Interviewer: A phenylalanine on a strand is the only aromatic residue in this site. What protein does it belong to, and what is set against it?

Designer: A DUF1659 domain-containing protein from Veillonellaceae, paired with a nanobody. Every structure and binding effect here comes from computation, not measurement.

Interviewer: The target sequence is: MAEKQVVSGKLQLTVSYTDENNKKKNRELSFAKVKAGATAAGLMTAAQALASLQEDDLEHVKETVQYEITA

The starting nanobody, numbered sequentially along its chain, is: QVQLVESGGGLVQPGGSLRLSCAASGFTFSEYIMNWYRQVPGQGLEWVTSILNDEIIRYADSVKGRFTVSRDNPKSTVSLQMNSLKPEDTGVYYCMALYFRDALEYHWGQGTQVTVSS

The two are predicted to dock like this:
Amino acid sequence: MAEKQVVSGKLQLTVSYTDENNKKKNRELSFAKVKAGATAAGLMTAAQALASLQEDDLEHVKETVQYEITA
Amino acid sequence: QVQLVESGGGLVQPGGSLRLSCAASGFTFSEYIMNWYRQVPGQGLEWVTSILNDEIIRYADSVKGRFTVSRDNPKSTVSLQMNSLKPEDTGVYYCMALYFRDALEYHWGQGTQVTVSS
Repeated sequence: MAEKQVVSGKLQLTVSYTDENNKKKNRELSFAKVKAGATAAGLMTAAQALASLQEDDLEHVKETVQYEITA
Repeated sequence: QVQLVESGGGLVQPGGSLRLSCAASGFTFSEYIMNWYRQVPGQGLEWVTSILNDEIIRYADSVKGRFTVSRDNPKSTVSLQMNSLKPEDTGVYYCMALYFRDALEYHWGQGTQVTVSS
């Protein structure tokens, strides 16, 4: 029976802020390693804490997971 | 091996105060952002506050001026002083440790119940 084995996971956050000219700007935060088995809820709560600490608004959270398929 | 243990919850009348504590072990406490979240009945998990150090602290608008977060790195503890408590503050309070440098890692406590009721 074939199985999928997680090889890697990475996370990308898009946050927004208002600059000194009252313009909305975005910035990206990227993490090359995210613990395997992280739930969507766990990732969202962590992302929200990071955005809130910077007084940024959280716009997007994207996870990319790579699997190896084995028999 | 990583543990976060919340304490200090209980039943309190509106207008009262409670002090929550979260004891940490199994990681380098000073390198982590410490956070409080709450699960209010009938609602999702709500961010309450985050603390990096004594100068970088953030609060949700619903608790500003009433709650104060602090940390004691030598003792590996984070505390939440909750004053002027309201019925809407009722919920299960969780501490969360967040590492975000070269990787994203987070750990949750088991929670402590806070009930604000006459």

How do they meet?

Designer: The binder's framework residues Y37, W47 and W108 lie against a target helix, at T45 and S52. CDR1 and CDR2 meet L53 at its end, while CDR3 reaches from the helix to that phenylalanine, F31. Each mutant is compared with the working design, the best so far.

Interviewer: Does N35A, in CDR1, leave binding better or worse?

Designer: Neither; predicted binding is about equal. N35 only grazes the target's A49, and alanine makes no lasting contact, so there seems little to lose. We keep N35.

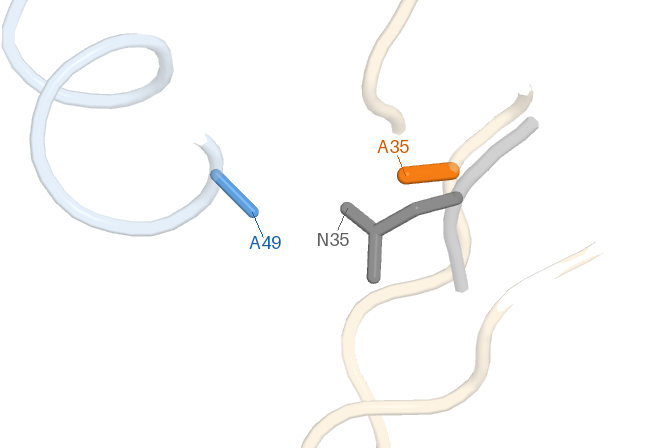
N35A near the target's A49, with the old side chain gray, the new one orange and target residues blue. Each close-up shows one of several predicted models, with close polar atoms joined by dashes; some don't hold up in repeat predictions, and the text doesn't count them.

Interviewer: Does I33L/I51Q/L104Y damage binding?

Designer: It doesn't; modelled binding is stable. L33 adds the target's A49 to its L53 contact, while Q51 loses a faint touch on L53. In CDR3, Y104 keeps leucine's contacts with L11, F31 and K33, and adds others along the helix. The extra contacts bring no net gain, so none of the three is kept.

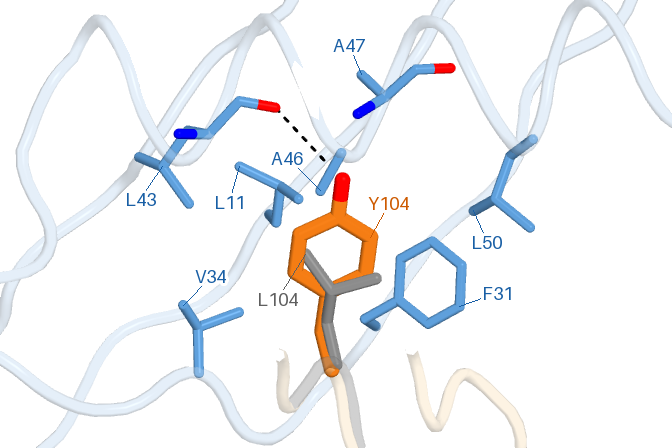
L104Y among the target's L11, F31, L43, A46 and L50.

Interviewer: Does Y106S hurt?

Designer: Yes, it hurts predicted binding, and the complex has no reliable arrangement. This CDR3 tyrosine lies on the target's G42 and A46. Such small residues leave room for a broad ring, which serine probably cannot replace.

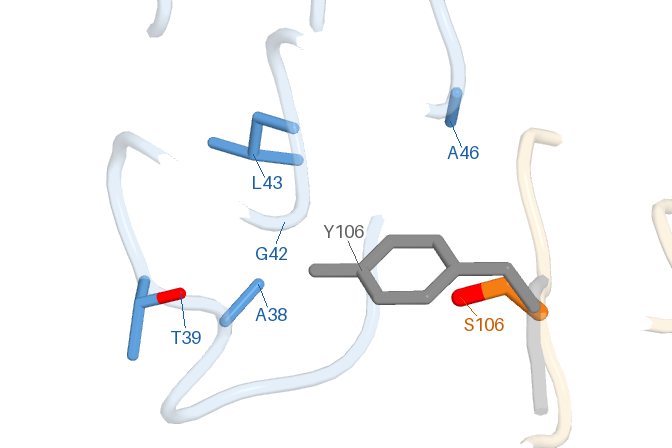
Y106S by the target's G42, L43 and A46.

Interviewer: Is N35V/S50D/I56N better or worse?

Designer: Worse, by prediction, with no trustworthy placement. The binder's N35 and S50 skim the target's A49, and S50 and I56 meet L53. Charged or polar groups may suit that greasy patch poorly, but the three mutations can't be separated.

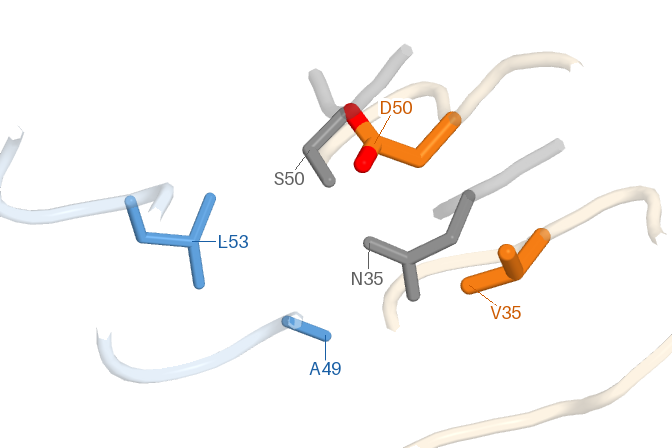
S50D and N35V near the target's A49 and L53.

Interviewer: Does S50Y alone damage binding?

Designer: It does; computed binding suffers, and the docking is uncertain. This CDR2 serine sits just off the target's A49 and L53, perhaps in too little space for a ring.

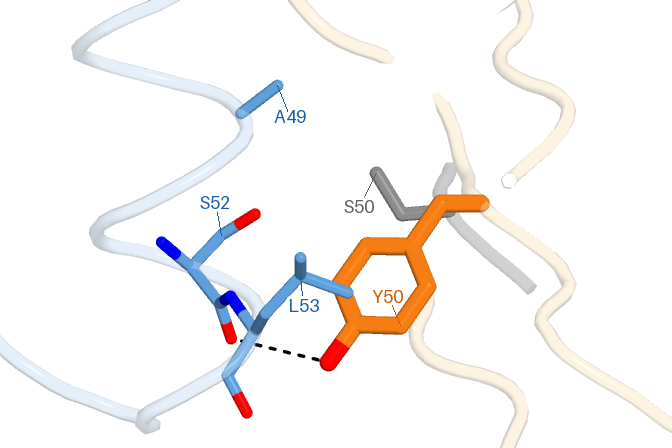
S50Y beside the target's A49, S52 and L53.

Interviewer: Does S50F/I56Y/L98F hurt?

Designer: Yes, binding is expected to weaken, and again no dependable complex emerges. Originally I56 rests on the target's L53, and L98, in CDR3, on A46 and L50. Three new rings may crowd the helix, though no single one can be blamed.

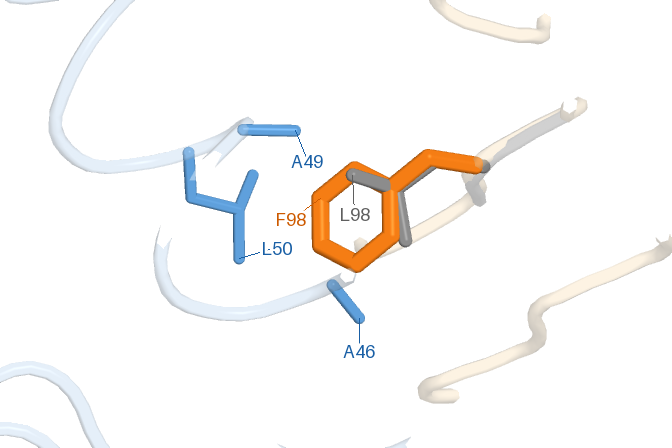
L98F, laid onto the earlier design's pose, by the target's A46, A49 and L50.

Interviewer: Better or worse with L104V?

Designer: Neither; it is predicted to bind about as well. Valine still touches the target's L11 and F31, keeps the backbone hydrogen bond with K33 and adds one with K35. Nearby contacts shift both ways. A smaller hydrophobic residue apparently suffices, but L104 stays.

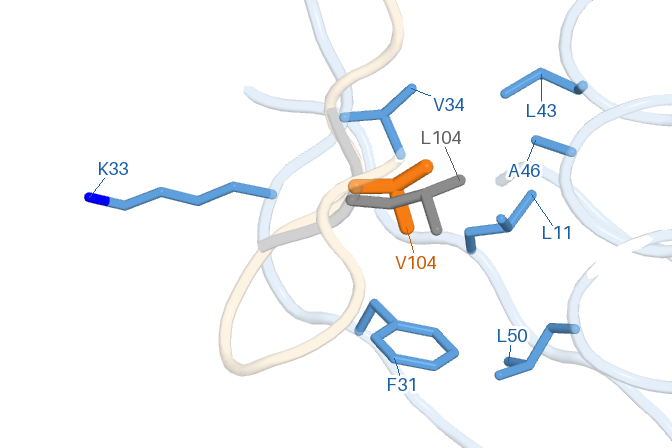
L104V near the target's L11, F31 and K33.

Interviewer: Is L98P damaging?

Designer: It is; modelled binding suffers, with no convincing fit. Leucine covers the target's A46 and L50. Proline has less reach and restricts the backbone, so it may disturb both that packing and the shape of CDR3.

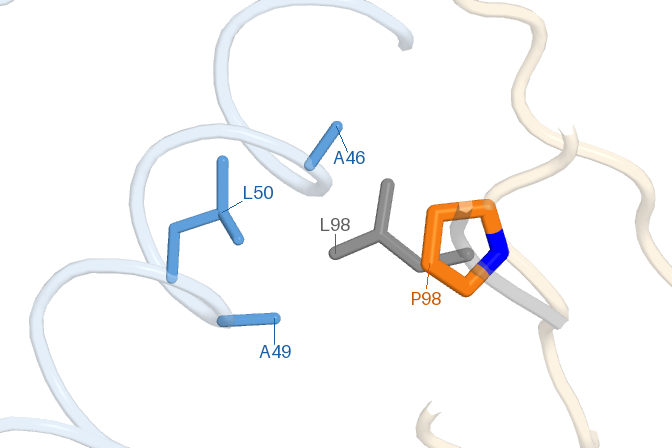
L98P, laid onto the earlier design's pose, by the target's A46, A49 and L50.

Interviewer: Does R58Y/L104M/Y106R hurt?

Designer: Yes, predicted binding falls, and the binder's position is unclear. R58, in CDR2, forms a salt bridge with the target's E55 and a hydrogen bond to the L53 backbone. This mutant removes that charge, alters the residue on F31 and puts a charge where a ring covers G42 and A46. Any of these could contribute.

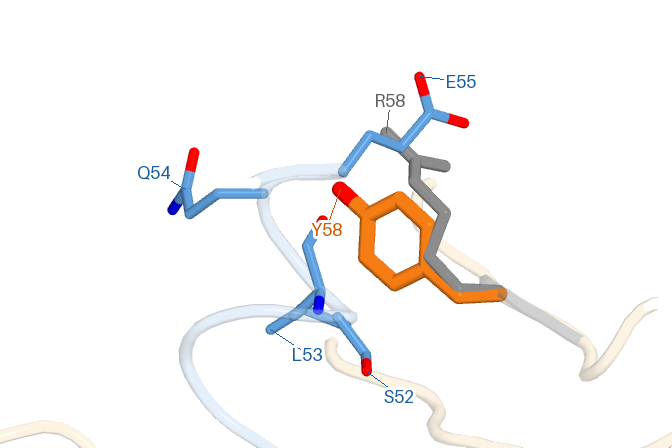
R58Y, laid onto the earlier design's pose, near the target's S52, L53 and E55.

Interviewer: Is D102N better or worse?

Designer: Neither; computed binding looks about equal. This CDR3 aspartate brushes the target's A32 and K33, and asparagine brushes only K33. The charge seems to matter little, and the working design is still the starting one.

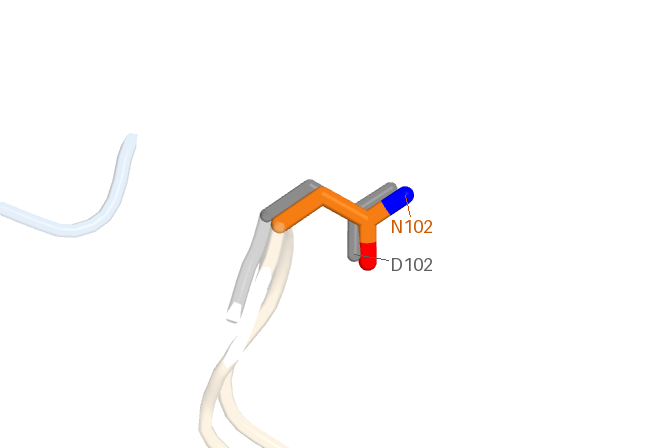
D102N, with no target residue close enough to be drawn.

Interviewer: Does E31D/E105D/Y106W damage binding?

Designer: It doesn't; predicted binding improves greatly, and this becomes the working design. The binder's position 31 makes no steady contact either way. Nor does E105, but D105 forms a salt bridge with the target's K35. W106 keeps tyrosine's hold on G42 and A46, extends to V34, K35, A38 and L43, and hydrogen-bonds to K35. The binder's L104 also gains a backbone bond with K35. CDR3 seems to fasten the target's loop as well as its helix, though the credit can't yet be divided.

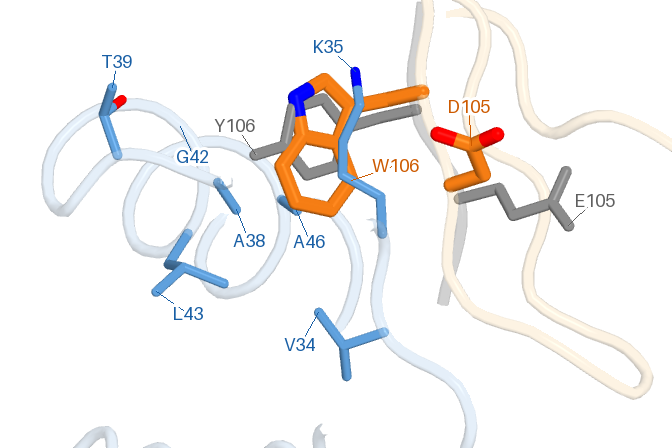
Y106W and E105D by the target's V34, K35, A38, G42, L43 and A46.

Interviewer: Does W106F hurt?

Designer: Yes, it hurts modelled binding. Phenylalanine holds the target's G42, L43 and A46 but loses V34, K35 and A38, along with the hydrogen bond. That suggests tryptophan's larger ring system is what spans helix and loop, so it stays.

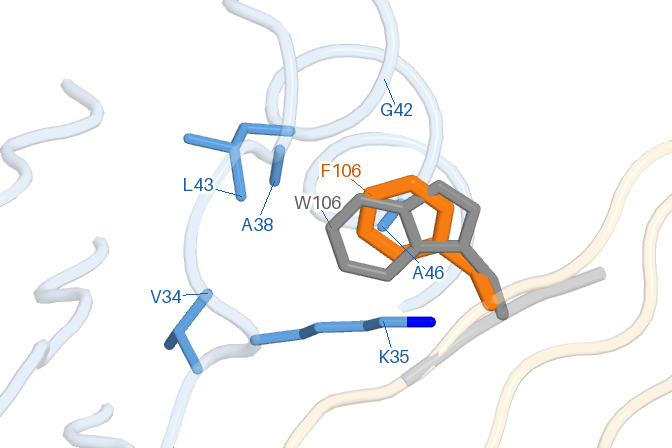
W106F among the target's V34, K35, A38, G42, L43 and A46.

Interviewer: Is I33L by itself better or worse?

Designer: Better, in the prediction, and it joins the working design. Both side chains lie against the target's L53. The binder's F100 now reaches L53 too, while R58 stops pressing on it. Leucine's shape may let that hydrophobic cluster settle, but the contacts don't clearly explain the gain.

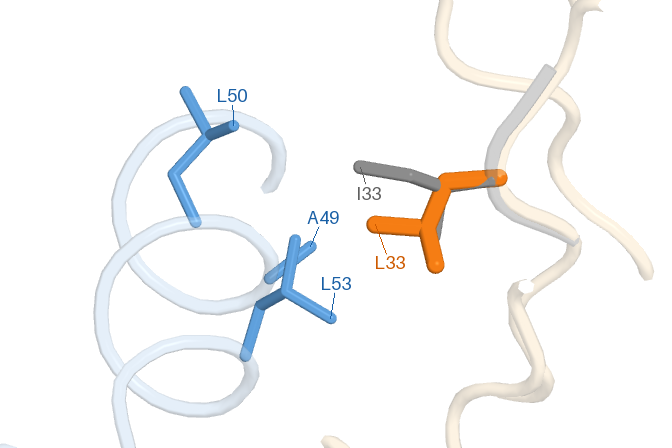
I33L near the target's A49, L50 and L53.

Interviewer: Does L104F damage binding?

Designer: It does; expected binding suffers. Leucine now touches the target's L11, F31, V34 and L50, with backbone bonds to K33 and K35. Phenylalanine gains A46 and A47 but loses V34 and the K35 bond. Tyrosine is tolerated in the earlier combination, so the trouble may be a disturbed grip on the loop in this design, more than size alone.

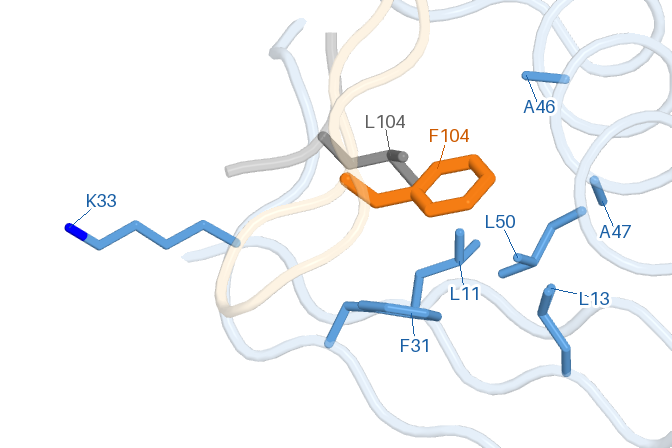
L104F among the target's L11, F31, K33, A46, A47 and L50.

Interviewer: Does L98I/L104F/D105S hurt?

Designer: Yes, predicted binding drops sharply. I98 touches the target's A46 instead of L50, and S105 still meets K35 but cannot form the salt bridge. F104 keeps both backbone bonds this time. The drop exceeds that of L104F alone, so the other mutations probably add to it.

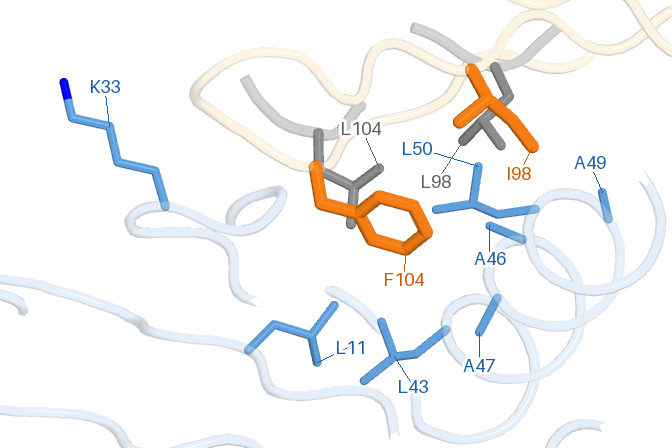
L104F and L98I near the target's L11, K33, A46 and L50.

Interviewer: Better or worse with I56T/A103I/D105G?

Designer: Far worse, as computed. T56 and I103 turn faint touches into firmer contacts with the target's L53 and K33, respectively, but G105 loses K35 entirely. The missing salt bridge is a plausible cause, as is glycine's flexibility, though neither is isolated.

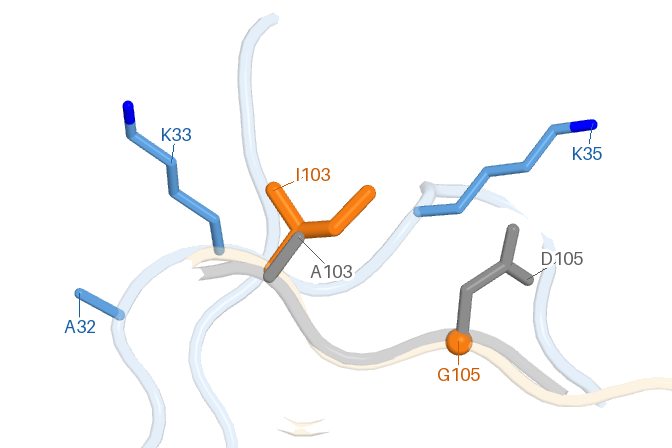
A103I and D105G by the target's A32, K33 and K35.

Interviewer: Is I56F/A103M/L104F damaging?

Designer: It is; modelled binding suffers badly. F56 only skims the target's L53, as isoleucine does, M103 leans on K33, and F104 lacks the backbone bond with K35. The binder's R58 also lets go of E55 and moves its hydrogen bond from L53 to S52. Both ends of the interface seem unsettled, even with D105 present.

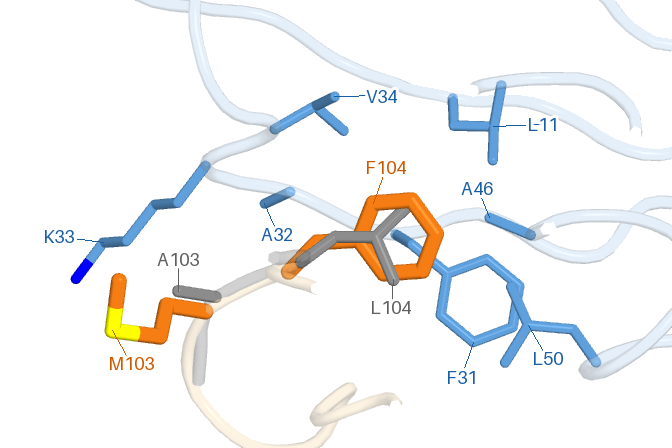
L104F and A103M near the target's L11, F31, K33, V34 and L50.

Interviewer: Does R58H hurt?

Designer: Yes, it hurts predicted binding. Histidine keeps arginine's bond to the target's L53 backbone and its contact with E55, adding an E55 hydrogen bond and packing on S52 and L53. Those contacts don't explain the loss. Arginine's positive charge near E55 may matter, and it stays.

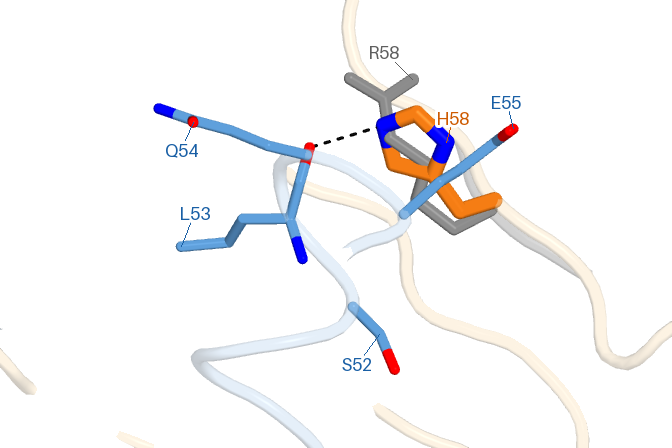
R58H beside the target's S52, L53 and E55.

Interviewer: Which design comes out best?

Designer: The one carrying E31D/I33L/E105D/Y106W, predicted to bind far better than the start, with a confidently modelled interface.

Its sequence is: QVQLVESGGGLVQPGGSLRLSCAASGFTFSDYLMNWYRQVPGQGLEWVTSILNDEIIRYADSVKGRFTVSRDNPKSTVSLQMNSLKPEDTGVYYCMALYFRDALDWHWGQGTQVTVSS

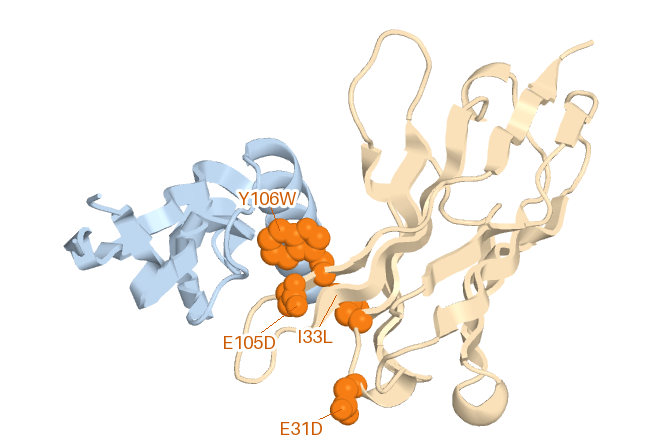
The whole final complex, with the target pale blue, the binder pale orange and side chains that differ from the start as orange spheres.

Interviewer: What does this target want from a binder?

Designer: The predictions favor a CDR3 that holds helix and loop together. That means tryptophan at 106, stretching from the target's G42 and A46 to V34 and K35, and a medium aliphatic residue at 104, against L11 and F31, with backbone bonds to K33 and K35. Aspartate at 105 pairs with K35, though it is never changed alone.

Along the helix, they favor the binder's L98 on L50, L33 and F100 on L53, and R58 beside E55. The unchanged framework residues Y37, W47 and W108 cover T45, Q48 and S52.

They argue against a smaller residue at binder position 106, a ring at 50, proline at 98, histidine at 58 and phenylalanine at 104. Extra contacts alone don't promise better predicted binding.